Minibinder design against a four helix bundle protein from Candidatus Curtissbacteria

Target sequence (possibly one domain of the protein): MIYDVTDLDVYNRALKALNLVYRLEKQIPNSHYRLAIQLTSAAEGIPAHIAEGFAKRRSIKEWRRYLDIAMGSSDETITQARAINVLSDHFVKIDKNLCNQVTSEYKIISKQLNKLKNNWVDYYKKI

Starting binder, 85 residues: DNGPVEITILIMLDGDEDRVIEVEATLESEEQADLLGKAQQGSFESEEETESARKVFDSMIAYIAENYGDEAGDALQKVKDNLLQ

Structure prediction before any mutation:
Amino acid sequence: MIYDVTDLDVYNRALKALNLVYRLEKQIPNSHYRLAIQLTSAAEGIPAHIAEGFAKRRSIKEWRRYLDIAMGSSDETITQARAINVLSDHFVKIDKNLCNQVTSEYKIISKQLNKLKNNWVDYYKKI
Amino acid sequence: DNGPVEITILIMLDGDEDRVIEVEATLESEEQADLLGKAQQGSFESEEETESARKVFDSMIAYIAENYGDEAGDALQKVKDNLLQ
Repeated sequence: MIYDVTDLDVYNRALKALNLVYRLEKQIPNSHYRLAIQLTSAAEGIPAHIAEGFAKRRSIKEWRRYLDIAMGSSDETITQARAINVLSDHFVKIDKNLCNQVTSEYKIISKQLNKLKNNWVDYYKKI
Repeated sequence: DNGPVEITILIMLDGDEDRVIEVEATLESEEQADLLGKAQQGSFESEEETESARKVFDSMIAYIAENYGDEAGDALQKVKDNLLQ
């Protein structure tokens, strides 16, 4: 049974994926610090939105709304990683393979969020 | 661990988030409850677990259809089909 938000695979994946995001963030030059902030803010928002929606999951409508917001943040993270991939043409310290790892991981997260949104049945123990 | 587990299920009728019903069911064990959690996330470790989950869903669908009507049973059948394909 799923009793706590830490029982959700996508929540734990989103937390672990932050390691890739922080590694990529360190490679962004100070001249583009806004892009670094946008990347980390989007990625950090994903587990936060999942946790908020899970707390309100007795309303399936609210749960699905927060999953949509989390998917939006995941898609934004992908877009920012693609922008950083373009930036890597101008700054050799940015690792294109790490950019690709970030986009690949957040594509998985987006798919998991969509599957969760579309196939959620809430089972909870009655006490 | 050995006794029946009473659960509450929230089901969207026709996939409509504005048409949610709350139904009650009894599972035979906590192991059956764990199978439902695995089905929700696609985290089965074997075909044997998947087949056990199908049996749990079939039993629940039959019970829900009998006690809450065919529309509720059909909604749970659709969830089973989506999760356990």

The site combined the target's N-terminal segment, a patch around Ile60, Lys61 and Arg64, and its C-terminal stretch from Asn119 to Lys126. The binder's first strand paired with that stretch through backbone hydrogen bonds, while its first helix met the N-terminal segment. Nothing was tested at the bench; all structures and effects on binding were computed.

1. D34G, in the binder's first helix, performed about as well as the starting design in silico and was not kept. Asp34 had hydrogen-bonded to the backbone of target Met1, which glycine hardly reached. That bond appeared dispensable.

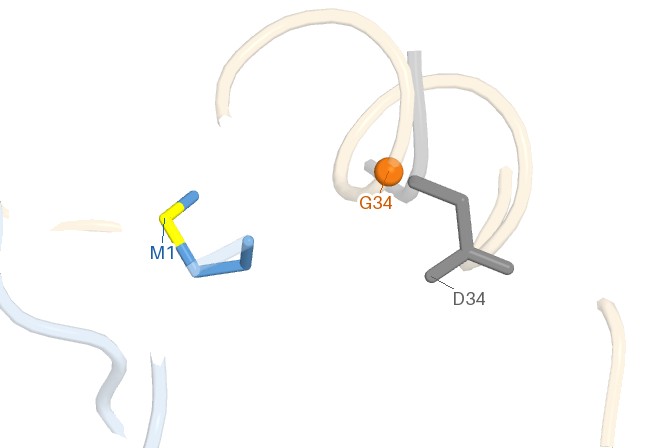
D34G beside target Met1, with the old side chain in gray, the new one in orange and the target in blue. In every panel, a dashed line is a polar contact in that particular model; the description keeps to bonds found in a majority of the models.

2. L36F left predicted binding essentially unchanged, so the starting design remained the running best. Leucine and phenylalanine both rested against target Tyr123 from the first helix, and the aromatic ring brought no evident advantage.

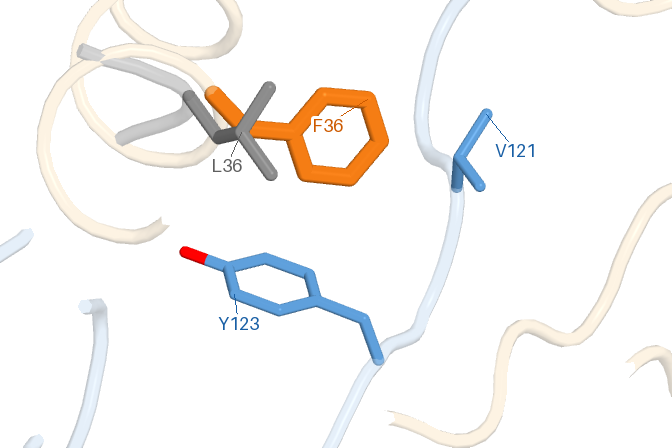
L36F with target Val121 and Tyr123.

3. E24K, in the second strand, was neutral in silico and was set aside. It replaced a salt bridge to target Lys126 with two neighboring positive charges. Such a reversal might be expected to hurt, but flexible, solvated side chains can often accommodate one.

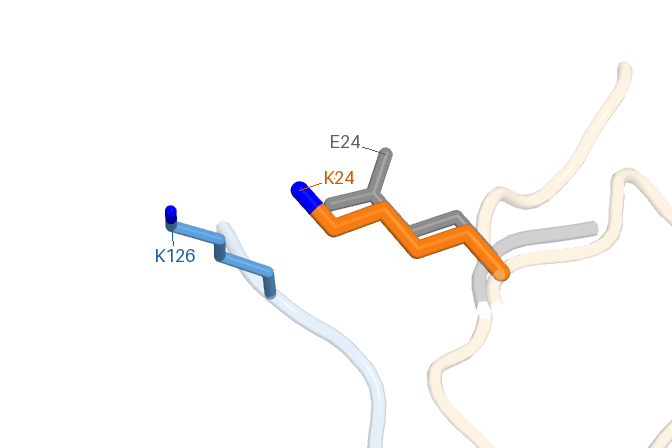
E24K with target Lys126.

4. D34N made no appreciable difference to predicted binding and was not adopted. Asparagine preserved the hydrogen bond to the backbone of target Met1. Together with the glycine variant, this suggested that neither the charge nor the bond mattered much here.

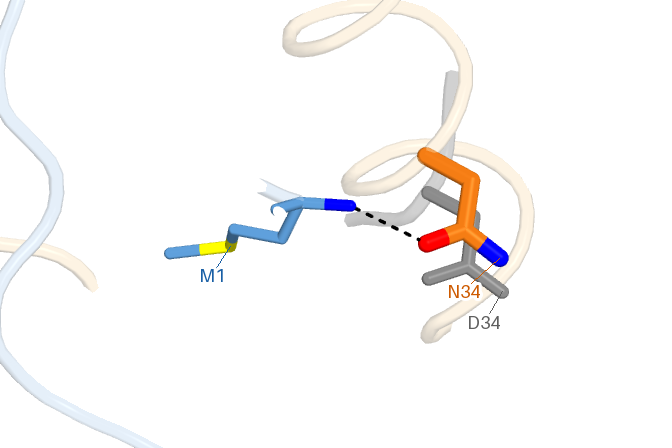
D34N with target Met1.

5. L10R, in the first strand, was predicted to strengthen binding and became the running best. Arginine retained leucine's packing against target Arg58, Asp122 and Tyr124 and its backbone pairing with Asp122. It added a salt bridge to Asp122 and a hydrogen bond to the backbone of Arg58. Its long stem probably stood in for leucine while its charged tip reached polar partners.

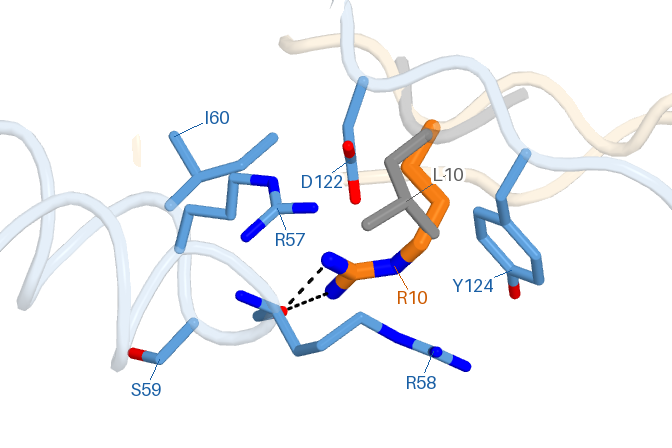
L10R with target residues including Arg58, Asp122 and Tyr124.

6. F44L matched the running best in silico and was not carried forward. This binder loop position made no lasting contact with the target as either residue, consistent with the lack of effect.

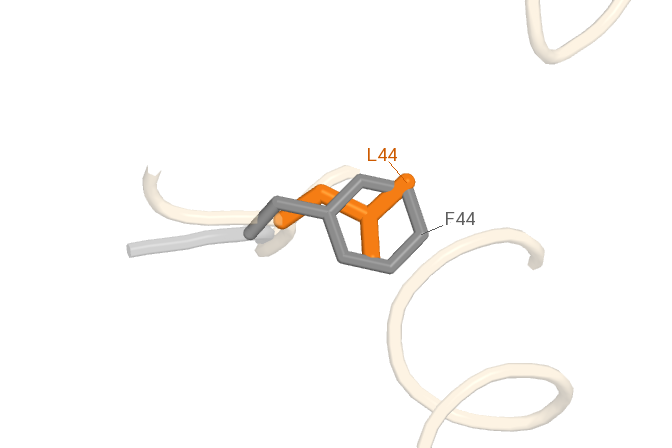
F44L, with no target residue near enough to be drawn.

7. M12P underperformed the running best in silico and was dropped. Binder Met12 had lain against target Ile60 and Arg64, whereas proline only grazed Ile60. Lost packing was a likely cause, and proline, which lacks a backbone NH, may also have suited the first strand poorly.

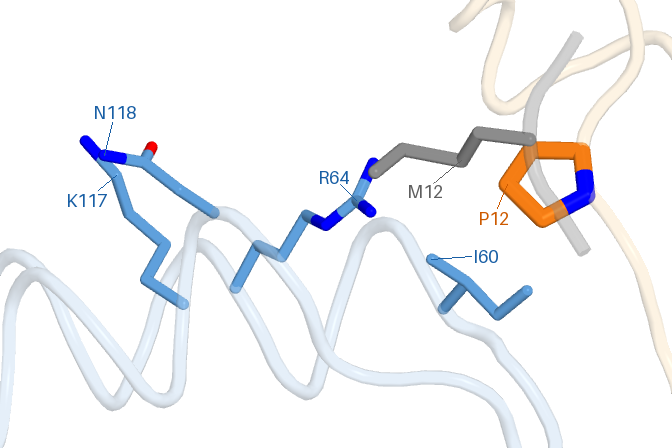
M12P with target residues including Ile60 and Arg64.

8. E6T was predicted to weaken binding and was rejected. In the running best, Glu6 of the first strand held target Lys126 through a backbone hydrogen bond, packing and a salt bridge. Threonine only brushed target Tyr124, Lys125 and Lys126, so this end of the strand pairing may have loosened.

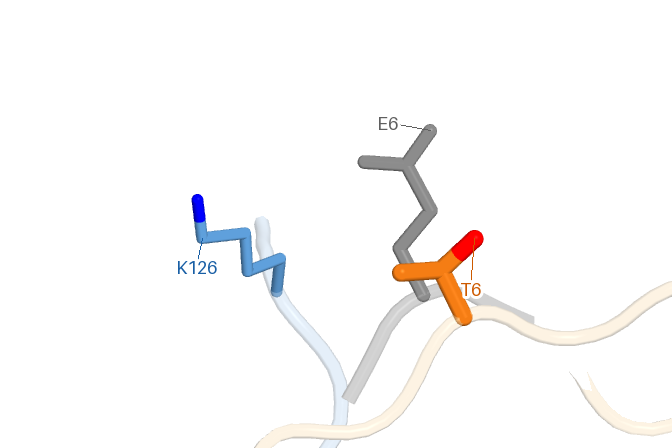
E6T with target Lys126.

9. I7S underperformed by a large margin in silico and was discarded. Binder Ile7, in the first strand, had packed against target Met1, which serine scarcely met. Contacts from binder Ile11 to target Val121 and binder Gln40 to target Tyr123 also disappeared. A small polar residue plausibly removed hydrophobic support for both the interface and the binder's fold.

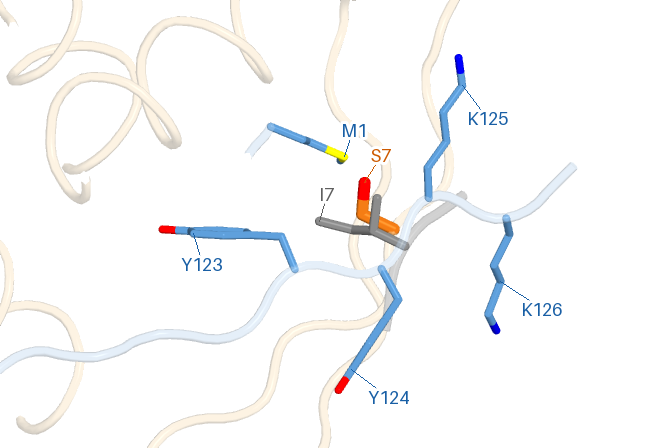
I7S with target Met1 and Tyr123 through Lys126.

10. R10Q weakened predicted binding, so arginine stayed. Glutamine kept the hydrogen bonds to the backbones of target Arg58 and Asp122, but lost the salt bridge to Asp122 and the packing against Tyr124. Since leucine had offered the packing and glutamine the bond to Arg58, arginine's advantage seemed to lie in combining these with a positive charge.

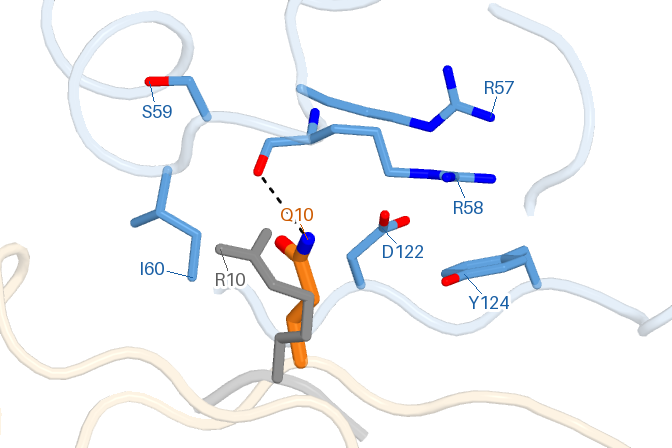
R10Q with target residues including Arg58, Asp122 and Tyr124.

11. E17S, in a binder loop, underperformed in silico and was not kept. Serine still touched target Lys61 but could not reproduce glutamate's salt bridge to target Arg64. This basic patch appeared to favor an acidic partner.

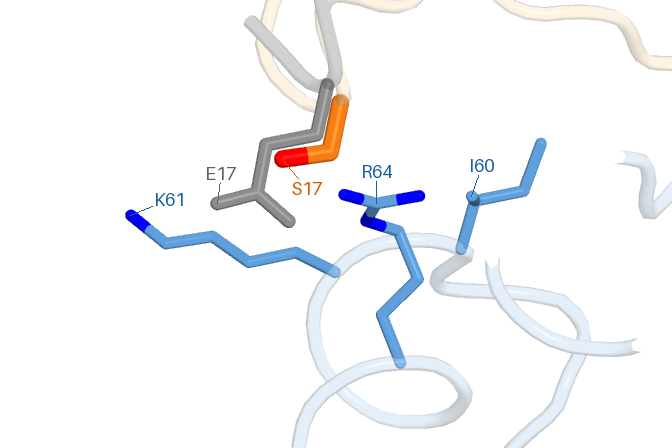
E17S with target Ile60, Lys61 and Arg64.

12. F57Y, in the second helix, outperformed the running best in silico and was carried forward alongside L10R. Phenylalanine had made only glancing contact with target Tyr123, whereas tyrosine hydrogen-bonded to it. No other contacts changed, making the added hydroxyl the likely source of the gain.

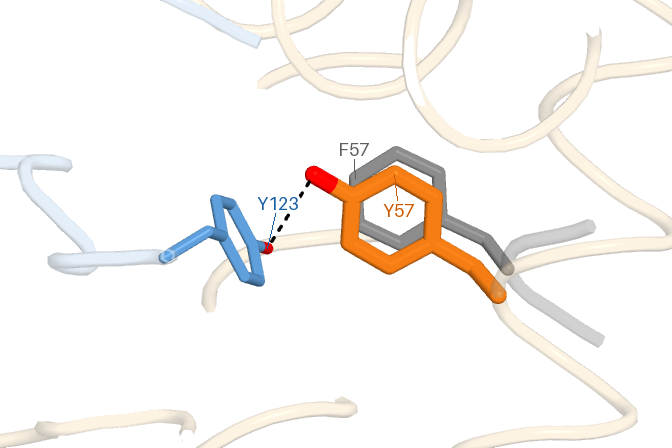
F57Y with target Tyr123.

13. M12T was predicted to weaken binding greatly and was rejected. Threonine lost methionine's contact with target Arg64 and hardly reached Ile60, which also lost its packing with binder Val20. Threonine generally suits strands, so this variant and the proline one together pointed to a need for methionine's length and hydrophobic surface.

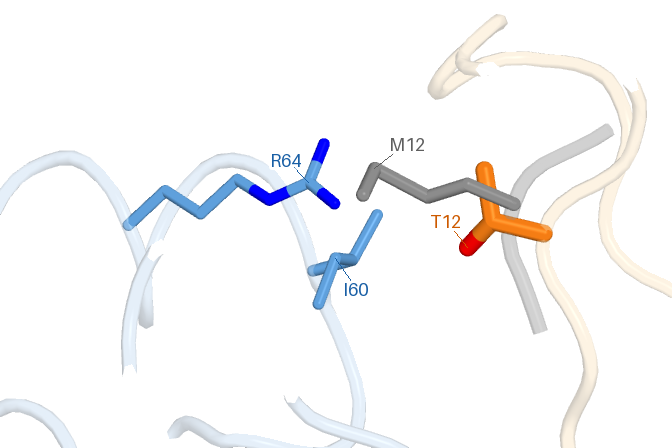
M12T with target Ile60 and Arg64.

14. E24R came out level with the running best in silico and was not adopted. Like lysine, arginine traded the salt bridge to target Lys126 for a nearby like charge. Binder Glu6 also lost its contacts with Lys126 at no evident cost, so losing those contacts did not fully explain the E6T result.

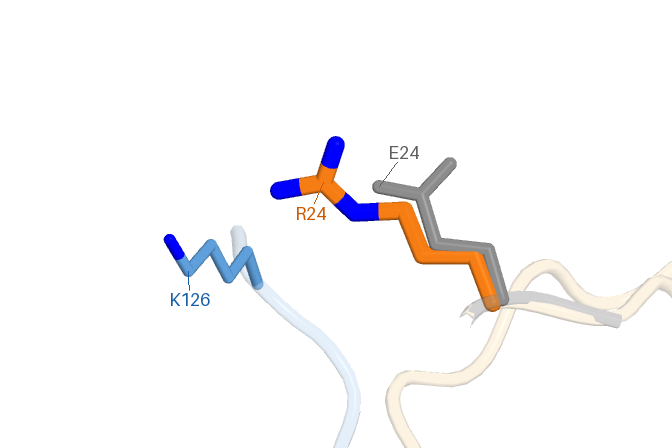
E24R with target Lys126.

15. G37A, in the first helix, underperformed in silico, and glycine was retained. The new methyl group packed against target Met1, but the backbone hydrogen bond between binder Ala33 and Met1 was lost. That bond had also vanished in the neutral L36F and D34N variants, so crowding near the target's N-terminus was a possible additional cause.

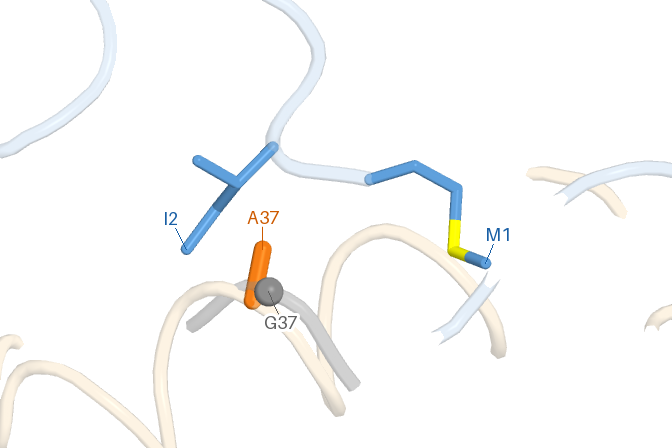
G37A with target Met1 and Ile2.

16. E24Y had little effect on predicted binding and was set aside. Tyrosine lay against target Lys126 without forming a salt bridge. With acidic, basic and aromatic residues faring alike, binder position 24 appeared permissive.

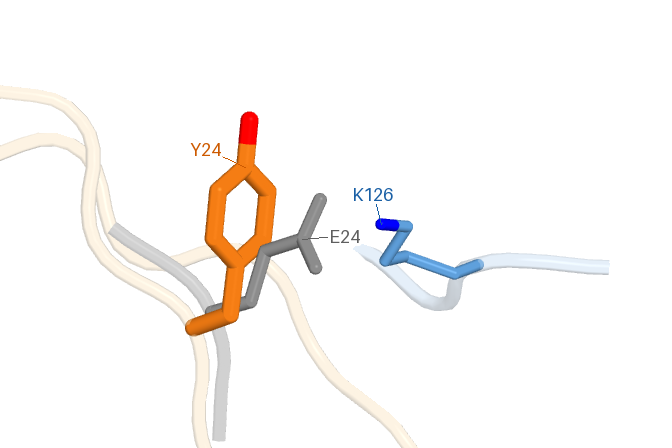
E24Y with target Lys126.

17. A33L was predicted to weaken binding and was dropped. From the first helix, leucine kept contact with target Met1 and reached Lys125, but alanine's backbone hydrogen bond to Met1 disappeared, as did binder Gln41's packing against target Asp9. As with G37A, extra bulk may have disturbed how the helix sat against the target.

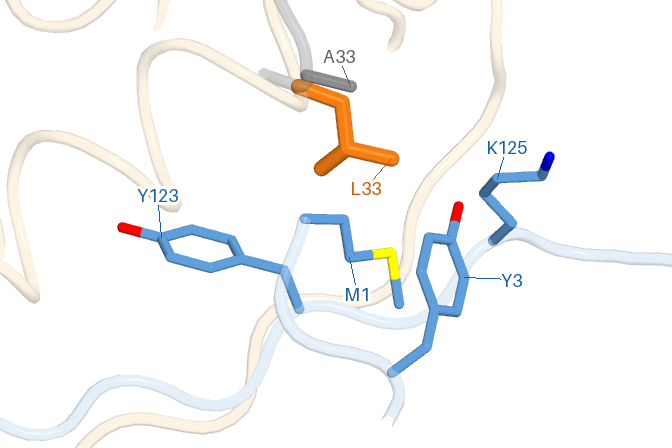
A33L with target Met1, Tyr3, Tyr123 and Lys125.

18. Q41N, also in the first helix, outperformed the running best in silico and was kept. The shorter amide preserved the hydrogen bonds to the backbones of target Asp7 and Asp9 and the packing against Asp9, while giving up packing against Ile2 and Leu8. The contacts alone did not explain the gain, though a less flexible side chain may have made the same bonds at lower entropic cost.

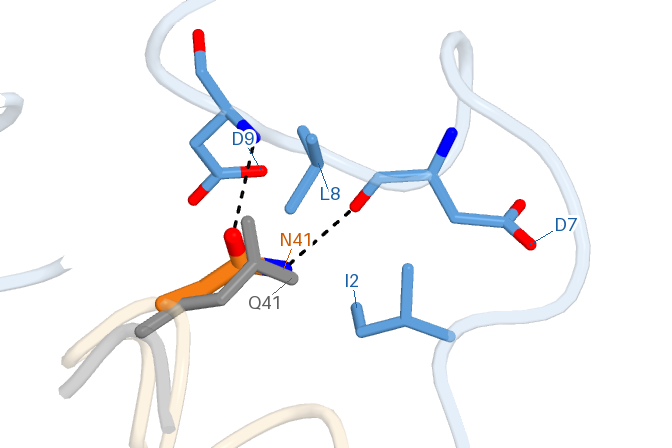
Q41N with target Ile2, Asp7, Leu8 and Asp9.

The overall best design carried L10R, F57Y and Q41N. It far outperformed the start in silico, and its interface was predicted with confidence.

Final sequence: DNGPVEITIRIMLDGDEDRVIEVEATLESEEQADLLGKAQNGSFESEEETESARKVYDSMIAYIAENYGDEAGDALQKVKDNLLQ

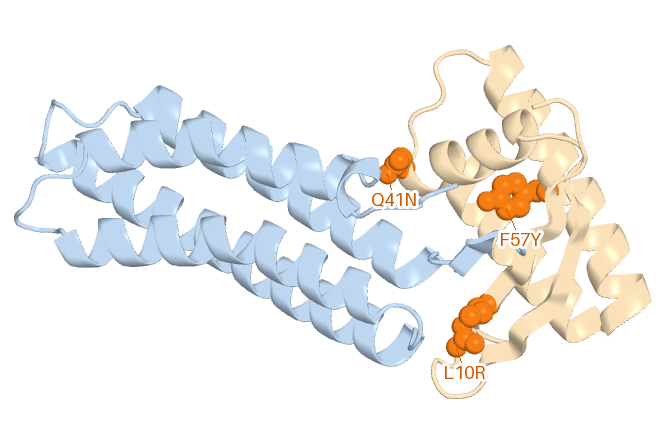
The final complex, with the target in pale blue, the binder in pale orange and side chains that differ from the start as orange spheres.

The predictions favored a binder strand paired with the target's C-terminal stretch, carrying a hydrophobic Ile7 against target Met1 and a long, nonpolar Met12 against target Ile60 and Arg64. Arginine was preferred at binder position 10, where it packed against target Tyr124 and bonded to the backbone of target Arg58. Its salt bridge to target Asp122 was absent from the final model, where it lay near Arg58's like charge, so charge alone was probably not the reason. Elsewhere on the binder, the predictions favored glutamate over threonine at position 6, an acid at 17 facing target Arg64, a short amide at 41 for the backbones of target Asp7 and Asp9, and tyrosine at 57 to bond with target Tyr123.

The predictions disfavored a small polar residue at binder position 7, threonine or proline at 12, and added bulk at Ala33 or Gly37 beside the target's N-terminus. Binder positions 24, 34, 36 and 44 tolerated the changes tried but gained nothing from them.